# Tuning a minibinder against a methyltransferase domain

The target is a methyltransferase type 12 domain-containing protein from Rhodobacterales.

Target sequence: MAGLPNLRPAIPLDATAPGWGAGHAGQDLIVLVNLLHLISDAEAKTLIAEVAQALAPGGRFILYGPFLRDGETTSEGDTAFHASLRTQDPEIGYKDDWDVIDWIHTNWLELVQVVEMPANNLAFVARRP

Starting binder: EPPPIPPVFDLDFEDLTPEEVVRMVMAFVEAFVDDGDEVTVTAEAEDDDGDEPTYVFSFTIERKGKNKKPLRIFVLVASFSFRRR

Predicted starting complex, target first:
């Protein structure tokens, strides 16, 4: 049995498009799961900029998924998946942890921590001051 | 107010379902709920619509207490359960 509360009809959203952040302003928490490796660097930068605009002051952003660590994958499985993504589209693939940190800082967010997660994934925790 | 940490990270992000998203949100909300608060959660979610790889969940959490503002939570999940290929 799904224990979901008051579920409403979906609202279409293209998170990689500019402009949605203002329309969804005032968020106390934004969580992004397993998306960044499926979009381009340019789209990821836009998405993080829009997240920063959507957050309320004091709001938190959690970014979870697979990433390169200082430019490298950390397991054979990650290497294979990253390569397969690059084969599908040379503009997508795992983002580098240092690039993510830079994009967070460029958007005036404070990096609170980077958390090691199962399956060699990371969670970046950022905060809007 | 300290950042909401560890309980969110106990979830299995690899098999995320709508139920897991609600649990993640409720773990975060627990840090902001006092004894005696009544909590009403309203959520909106995008159903799988074909080509979009992403679910978007928007939550409004009403806390029935003195001068408490609603919490707003936005969760974006690339859904491999619906588009595995």
């Amino acid at each position: 049995m799904a224990g979901l509360p008051n579920l409403r009809p979906a609202i279409p959203l293209d998170a990689t498009a500019p402009g949605w952040g203002a329309g969804h302003a005032g968020q106390d928490l934004i969580v992004l799961v397993n998306l960044l490796h499926l979009i381009s660097d340019a789209e990821a930068k836009t998405l993080i900029a829009e997240v920063a605009q959507a957050l309320a002051p004091g709001g938190r952003f959690i970014l979870y998924g697979p990433f390169l660590r200082d430019g490298e994958t950390t397991s054979e499985g990650d290497t294979a998946f990253h390569a397969s993504l690059r084969t599908q589209d040379p503009e997508i693939g795992y983002k580098d942890d240092w690039d993510v940190i830079d994009w967070i800082h460029t958007n005036w967010l404070e990096l609170v921590q980077v958390v090691e997660m199962p399956a060699n994934n990371l969670a970046f925790v950022a905060r809007r001051p | 107010e300290p950042p909401p940490i560890p309980p969110v990270f106990d979830l299995d992000f690899e098999d995320l379902t709508p139920e897991e998203v609600v649990r993640m949100v409720m773990a975060f909300v627990e840090a902001f709920v006092d004894d005696g608060d009544e909590v009403t959660v309203t959520a909106e979610a995008e159903d799988d619509d074909g080509d979009e790889p992403t679910y978007v969940f928007s939550f409004t959490i009403e806390r029935k207490g003195k001068n408490k503002k609603p919490l707003r939570i936005f969760v974006l999940v690339a859904s491999f359960s619906f588009r595995r290929r």

Every structure and outcome here comes from computational prediction, not from laboratory measurement.

## Mutant 1: P2A, A45Y, L76M

In the starting binder, P2 grazes target R60, A45 makes a backbone hydrogen bond with target A10, and strand residue L76 rests on target L32. Predicted binding is essentially unchanged, so the start remains the running best. Y45 reaches target L7 and M76 adds target W20, but extra contacts need not bring a gain.

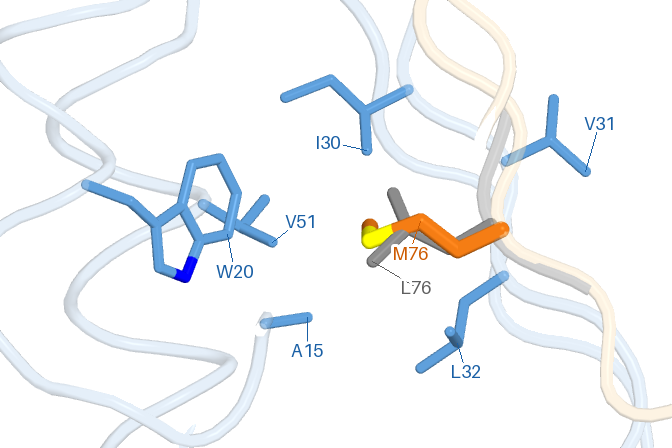
Binder L76M near target W20 and L32, with the old side chain gray, the new one orange and target residues blue. Each close-up shows one of several predicted models, with close polar atoms joined by dashes; the text counts only contacts that most of the models share.

## Mutant 2: F28H, E52S, F74N

Binder helix residue F28 touches target L29, loop residue E52 brushes target L13, and strand residue F74 nestles among target L13, W20, H24, Q27 and I30. The mutant is predicted to bind far worse. No reliable arrangement emerges, so blaming the loss of nonpolar rings is only an inference.

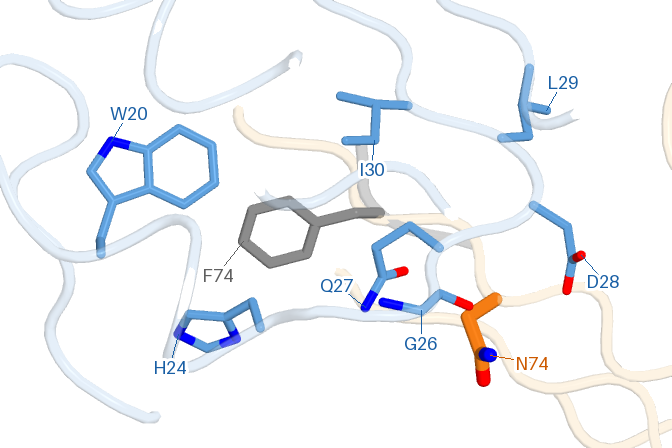
Binder F74N, laid onto the earlier pose, near target W20, H24 and I30.

## Mutant 3: E19R, F28A, E52N

Binder E19 has no lasting partner, while F28 and E52 lie by target L29 and L13, respectively. These replacements are predicted to diminish binding. The binder shifts, and none of the new residues holds a contact. Alanine is probably too short to cover target L29.

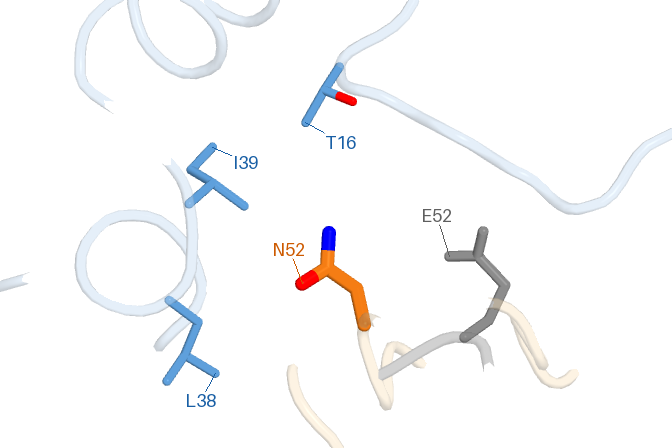
Binder E52N near target T16, L38 and I39, with the old binder laid onto the new pose.

## Mutant 4: D47E, I73V, L76I

Binder D47 skims target A10, while I73 and L76, on the third strand, meet target L29 and L32. The mutant is predicted to bind better and becomes the running best. V73 and I76 keep the same partners and E47 has none, so the contacts leave the gain unexplained. Isoleucine's preference for strands may contribute.

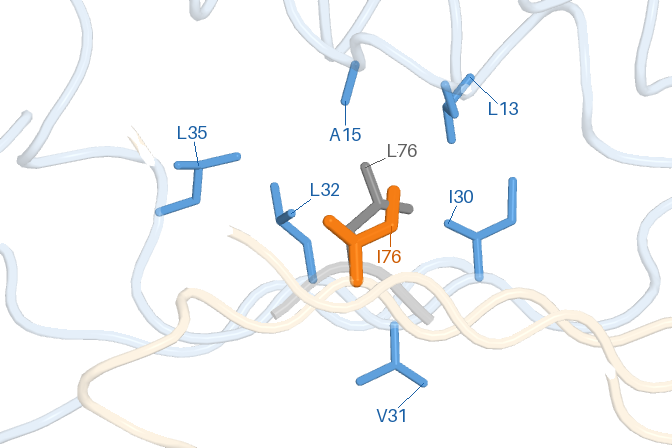
Binder L76I near target A15, V31 and L32.

## Mutant 5: E14G, A43L, E44R

Binder loop residue E14 hydrogen-bonds to target Y64 and N121, while A43 and E44 contact target R8. Predicted binding falls sharply, and the binder cannot be placed with confidence. Glycine cannot supply glutamate's side-chain bonds, and R44 might repel target R8.

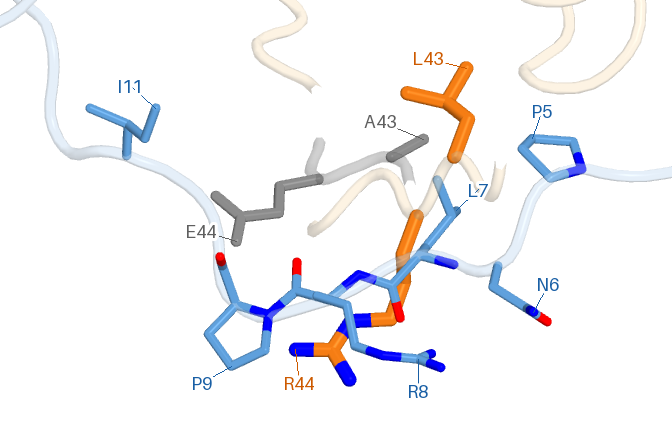
Binder E44R and A43L, laid onto the earlier pose, near target N6, L7 and R8.

## Mutant 6: V33F, L71Y

Binder V33, in the helix, makes no stable contact, and L71 leans on target D28. The pair is predicted to boost binding and is carried forward. F33 now lies against target D28, which Y71 only grazes, and binder F28 gains target V31. The larger ring plausibly brings more of the helix into the interface.

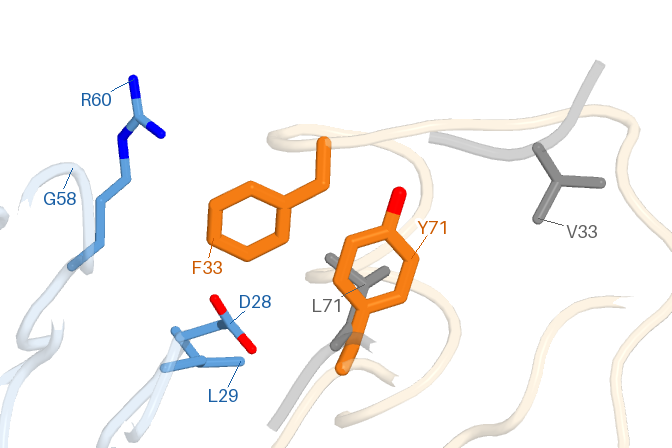
Binder V33F and L71Y near target D28 and R60, with the old binder laid onto the new pose.

## Mutant 7: M24E, E44D, R72Y

Binder M24 covers target V31, E44 touches target R8, and R72 pairs its backbone with target D28 and L29. Much worse binding is predicted. Y72 preserves the pairing and D44 moves to target L7, but E24 loses contact as the binder shifts. A carboxylate probably suits the nonpolar target V31 poorly.

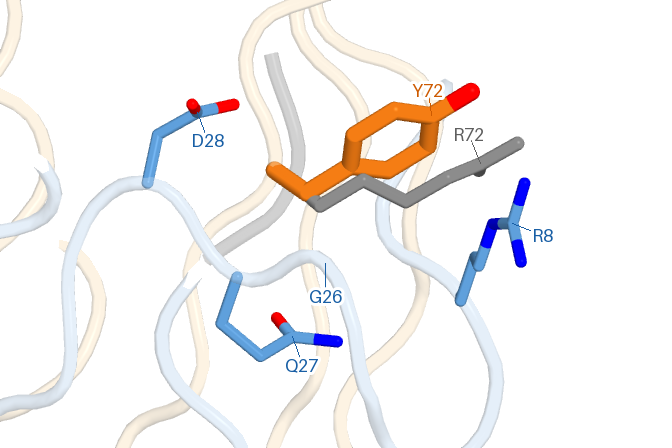
Binder R72Y near target Q27 and D28.

## Mutant 8: P4A, P6L, A43R

Binder P4 and P6 lightly touch target Q113, and A43 skirts target N6 to R8. Predicted binding holds level, and the running best stays. The binder shifts and none of the new residues engages the target, suggesting that these side chains are peripheral.

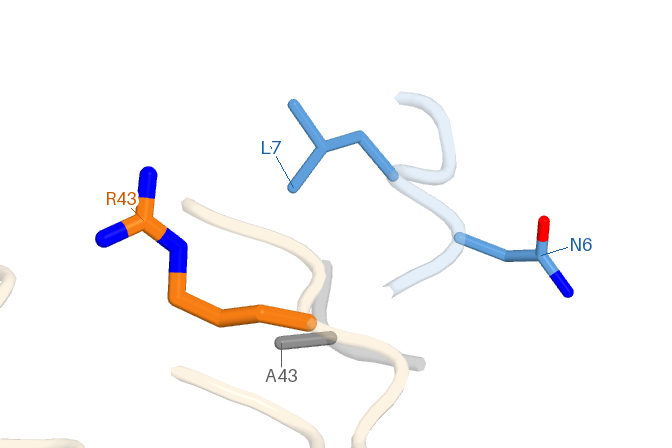
Binder A43R near target N6 and L7.

## Mutant 9: F13H, E14Y, I76M

Binder F13 sits on target Y64 and M117, E14 hydrogen-bonds to target N34, Y64 and N121, and I76 touches target A15 and L32. The combination is predicted to diminish binding greatly. H13 disengages, and Y14 trades the hydrogen bonds for contact with target N34, H37 and F81. M76 reaches target W20, as it did without net harm in mutant 1, making the loop replacements the likelier cause.

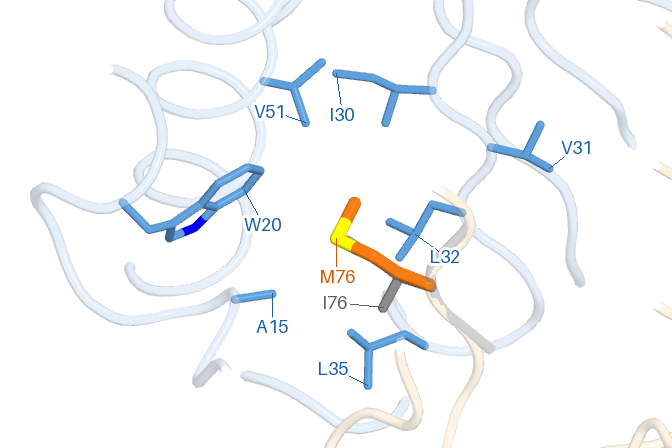
Binder I76M near target A15, W20 and L32.

## Mutant 10: F28L, A45W, F74S

Binder F28 spans target L29, V31 and I62, A45 bonds to the backbone of target R8, and F74 fills the site beside target W20. This mutant is predicted to bind worse. L28 loses target V31, W45 detaches, and S74 hydrogen-bonds to target H24 and Q27. Those new bonds apparently cannot offset the combined losses.

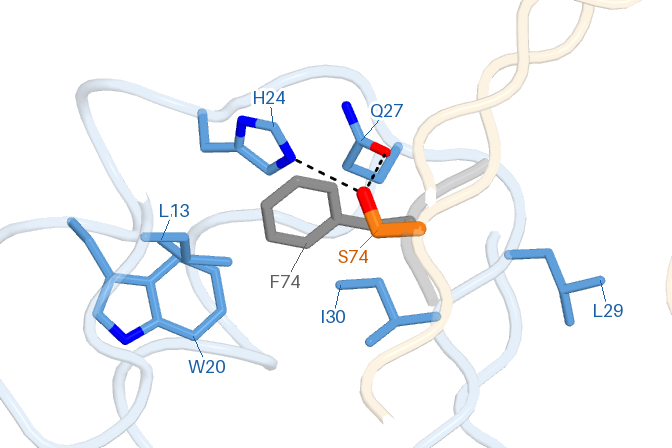
Binder F74S near target W20, H24 and Q27.

## Mutant 11: P3E, E46D, A78L

Binder P3 holds target Q113, E46 touches target A10, and A78 makes a backbone bond with target V33. Predicted binding declines. E3 and D46 make only glancing contact, while L78 reaches target L38 but gives up the backbone bond. Extra bulk may pry the strand's end away.

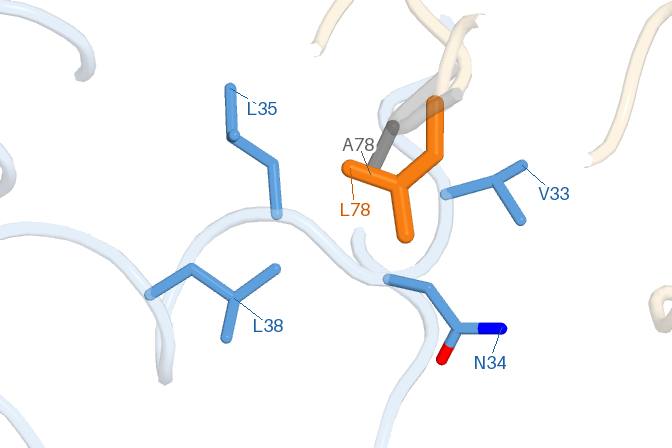
Binder A78L near target V33, N34 and L38.

## Mutant 12: F28Y, E46Q, F74R

Binder F28 covers target L29, V31 and I62, E46 meets target A10, and F74 adjoins target W20. The prediction is for far worse binding. Y28 loses target V31, Q46 moves to target L13, and R74 hydrogen-bonds to target H24 but leaves the nonpolar neighbours. The binder shifts, perhaps because Y28's hydroxyl or R74's bulky charged tip fits poorly.

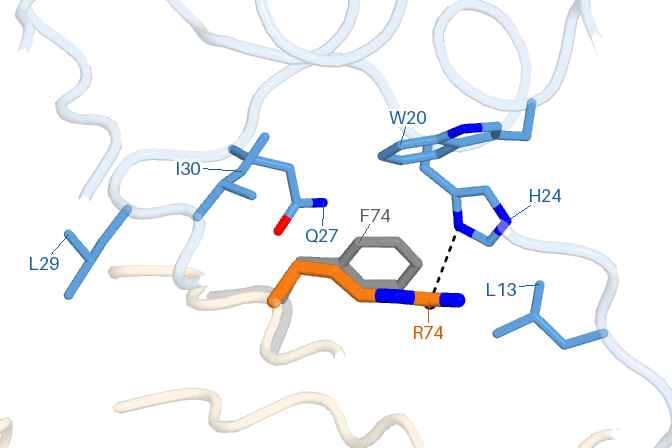
Binder F74R near target W20, H24 and Q27.

## Mutant 13: F32I, Y71F, F74R

Binder helix residue F32 lies against target R60 and I62, Y71 grazes target D28, and F74 contacts target W20 and its neighbours. Together, the replacements are predicted to diminish binding severely. Without a dependable structure the cause is unclear, although R74 recurs from mutant 12.

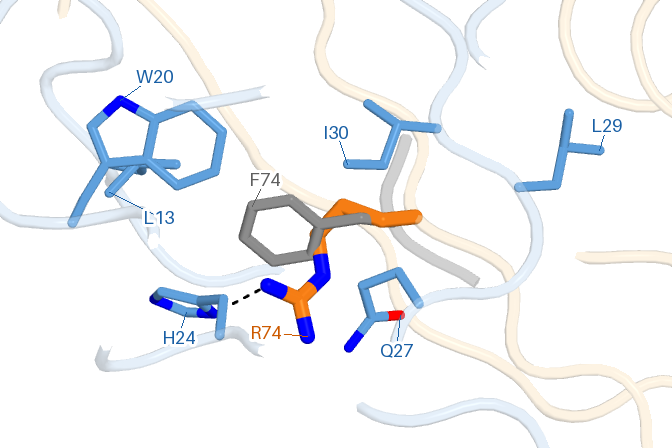
Binder F74R, laid onto the earlier pose, near target W20, H24 and I30.

## Mutant 14: F32T, E46R

Binder F32 rests on target R60 and I62, and E46 on target A10. The pair is predicted to bind worse. In a shifted complex, R46 gains target I11 and L13, while T32 has no steady partner. Losing the ring is a plausible cause, consistent with mutant 13, though neither mutant isolates it.

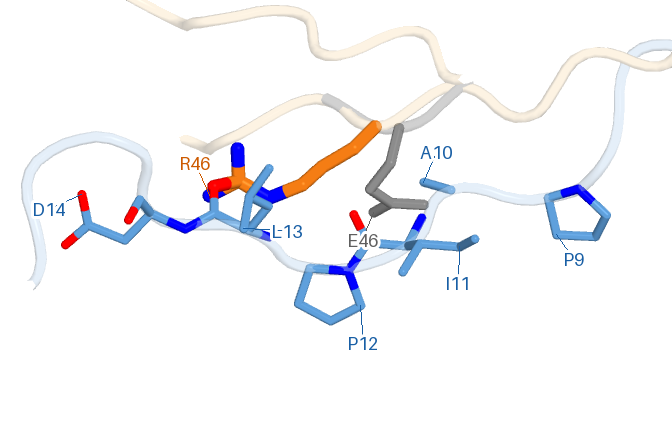
Binder E46R near target A10, I11 and L13.

## Mutant 15: P3S, F13L, Y71F

Binder P3 contacts target Q113, F13 bridges target Y64 and M117, and Y71 brushes target D28. Predicted binding drops steeply. S3 lets go, F71 touches target D28 and L29, and L13 leaves target M117 for V33 and N34. Binder I5 and F9 also lose contacts, suggesting that the amino-terminal loop has been unseated.

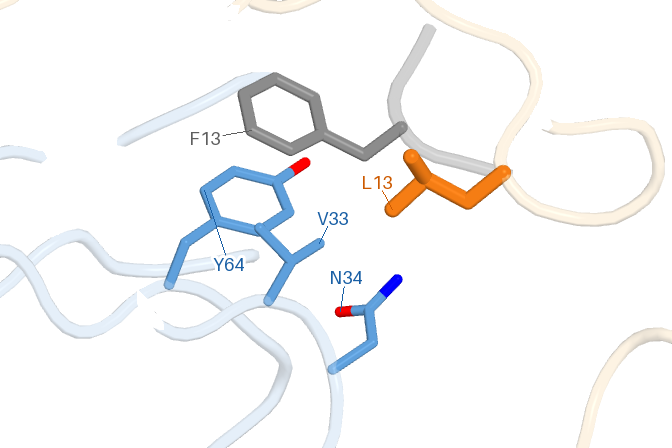
Binder F13L near target V33, N34 and Y64, with the old binder laid onto the new pose.

## Mutant 16: F9R, A43I, F74K

Binder F9 occupies a hydrophobic patch of target I62, V115, M117, A123 and V125; A43 skims target N6 to R8, and F74 adjoins target W20. Worse binding is predicted. R9 slips off the patch, I43 makes no lasting contact, and K74 hydrogen-bonds to target H24. The cost of burying a charge probably keeps R9 out.

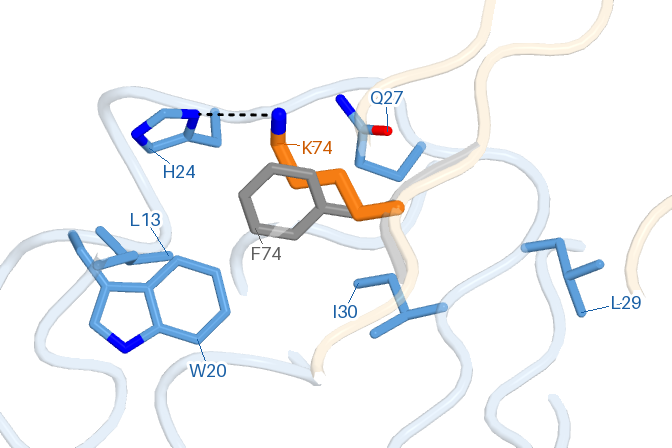
Binder F74K near target W20, H24 and Q27.

## Mutant 17: F9L, P18R, F74V

Binder F9 and F74 occupy those same sites, and P18 grazes target L7. Binding is predicted to stay about the same, so nothing is carried forward. L9 retains only target M117, R18 remains marginal, and V74 keeps target Q27 and its backbone pairing. Smaller nonpolar residues seem tolerable at binder positions 9 and 74 despite the lost contacts.

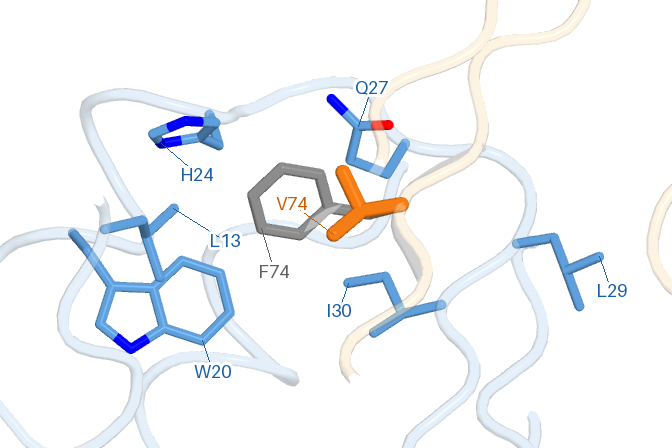
Binder F74V near target Q27, L29 and I30.

## Mutant 18: D48A, E52Y, F74K

Binder loop residue D48 sits near the similarly charged target D14, E52 touches target L38 and I39, and F74 lies by target W20. These replacements are predicted to boost binding and are kept. A48 meets target L13, Y52 rests on target I39, and K74 lies along target H24 and Q27 with its backbone pairing intact. Relief of charge repulsion is a likely contributor; K74 also appeared in the poorer mutant 16 and may simply be tolerated.

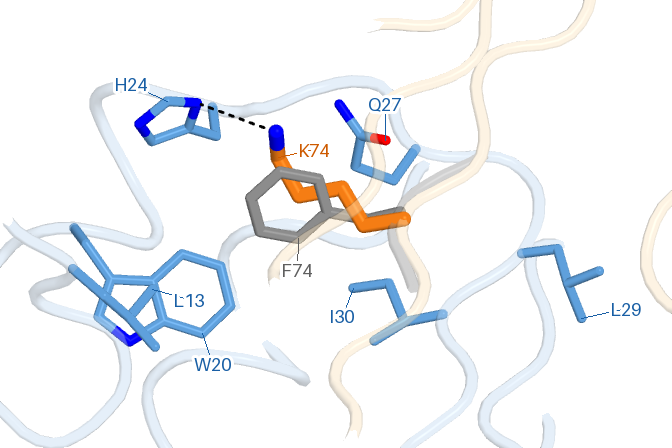
Binder F74K beside target H24, Q27 and I30.

## What this target wants from a binder

Mutant 18 is the overall best and is predicted to bind far better than the start. It carries V33F, D47E, D48A, E52Y, L71Y, I73V, F74K and L76I.

Final binder: EPPPIPPVFDLDFEDLTPEEVVRMVMAFVEAFFDDGDEVTVTAEAEEADGDYPTYVFSFTIERKGKNKKPYRVKVIVASFSFRRR

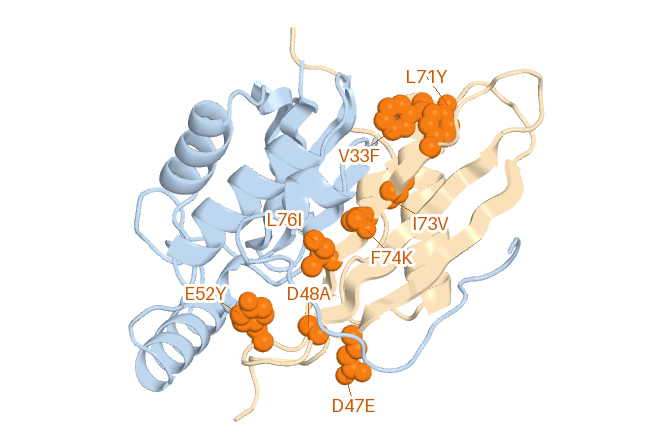
The final complex, with the target pale blue, the binder pale orange and side chains that differ from the start as orange spheres.

The predictions favor a binder strand, residues 72 to 78, whose backbone pairs with target D28 to V33. Valine at 73, isoleucine at 76 and a small alanine at 78 suit it. Binder position 74 can hold phenylalanine, valine or lysine, whereas asparagine, serine and arginine appear only in poorer mutants.

Beside that strand, the predictions favor nonpolar binder helix residues M24, F28 and F32 over target L29, V31 and I62, with F33 against target D28. In the binder's amino-terminal loop, they favor a hydrophobic residue at 9, phenylalanine at 13, and glutamate at 14 to hydrogen-bond with target N34, Y64 and N121.

They disfavor charges at binder positions 9 and 24, smaller or more polar residues at 13, 28 and 32, and an acidic side chain near target D14. Because every mutant combines replacements, each of these preferences remains an inference.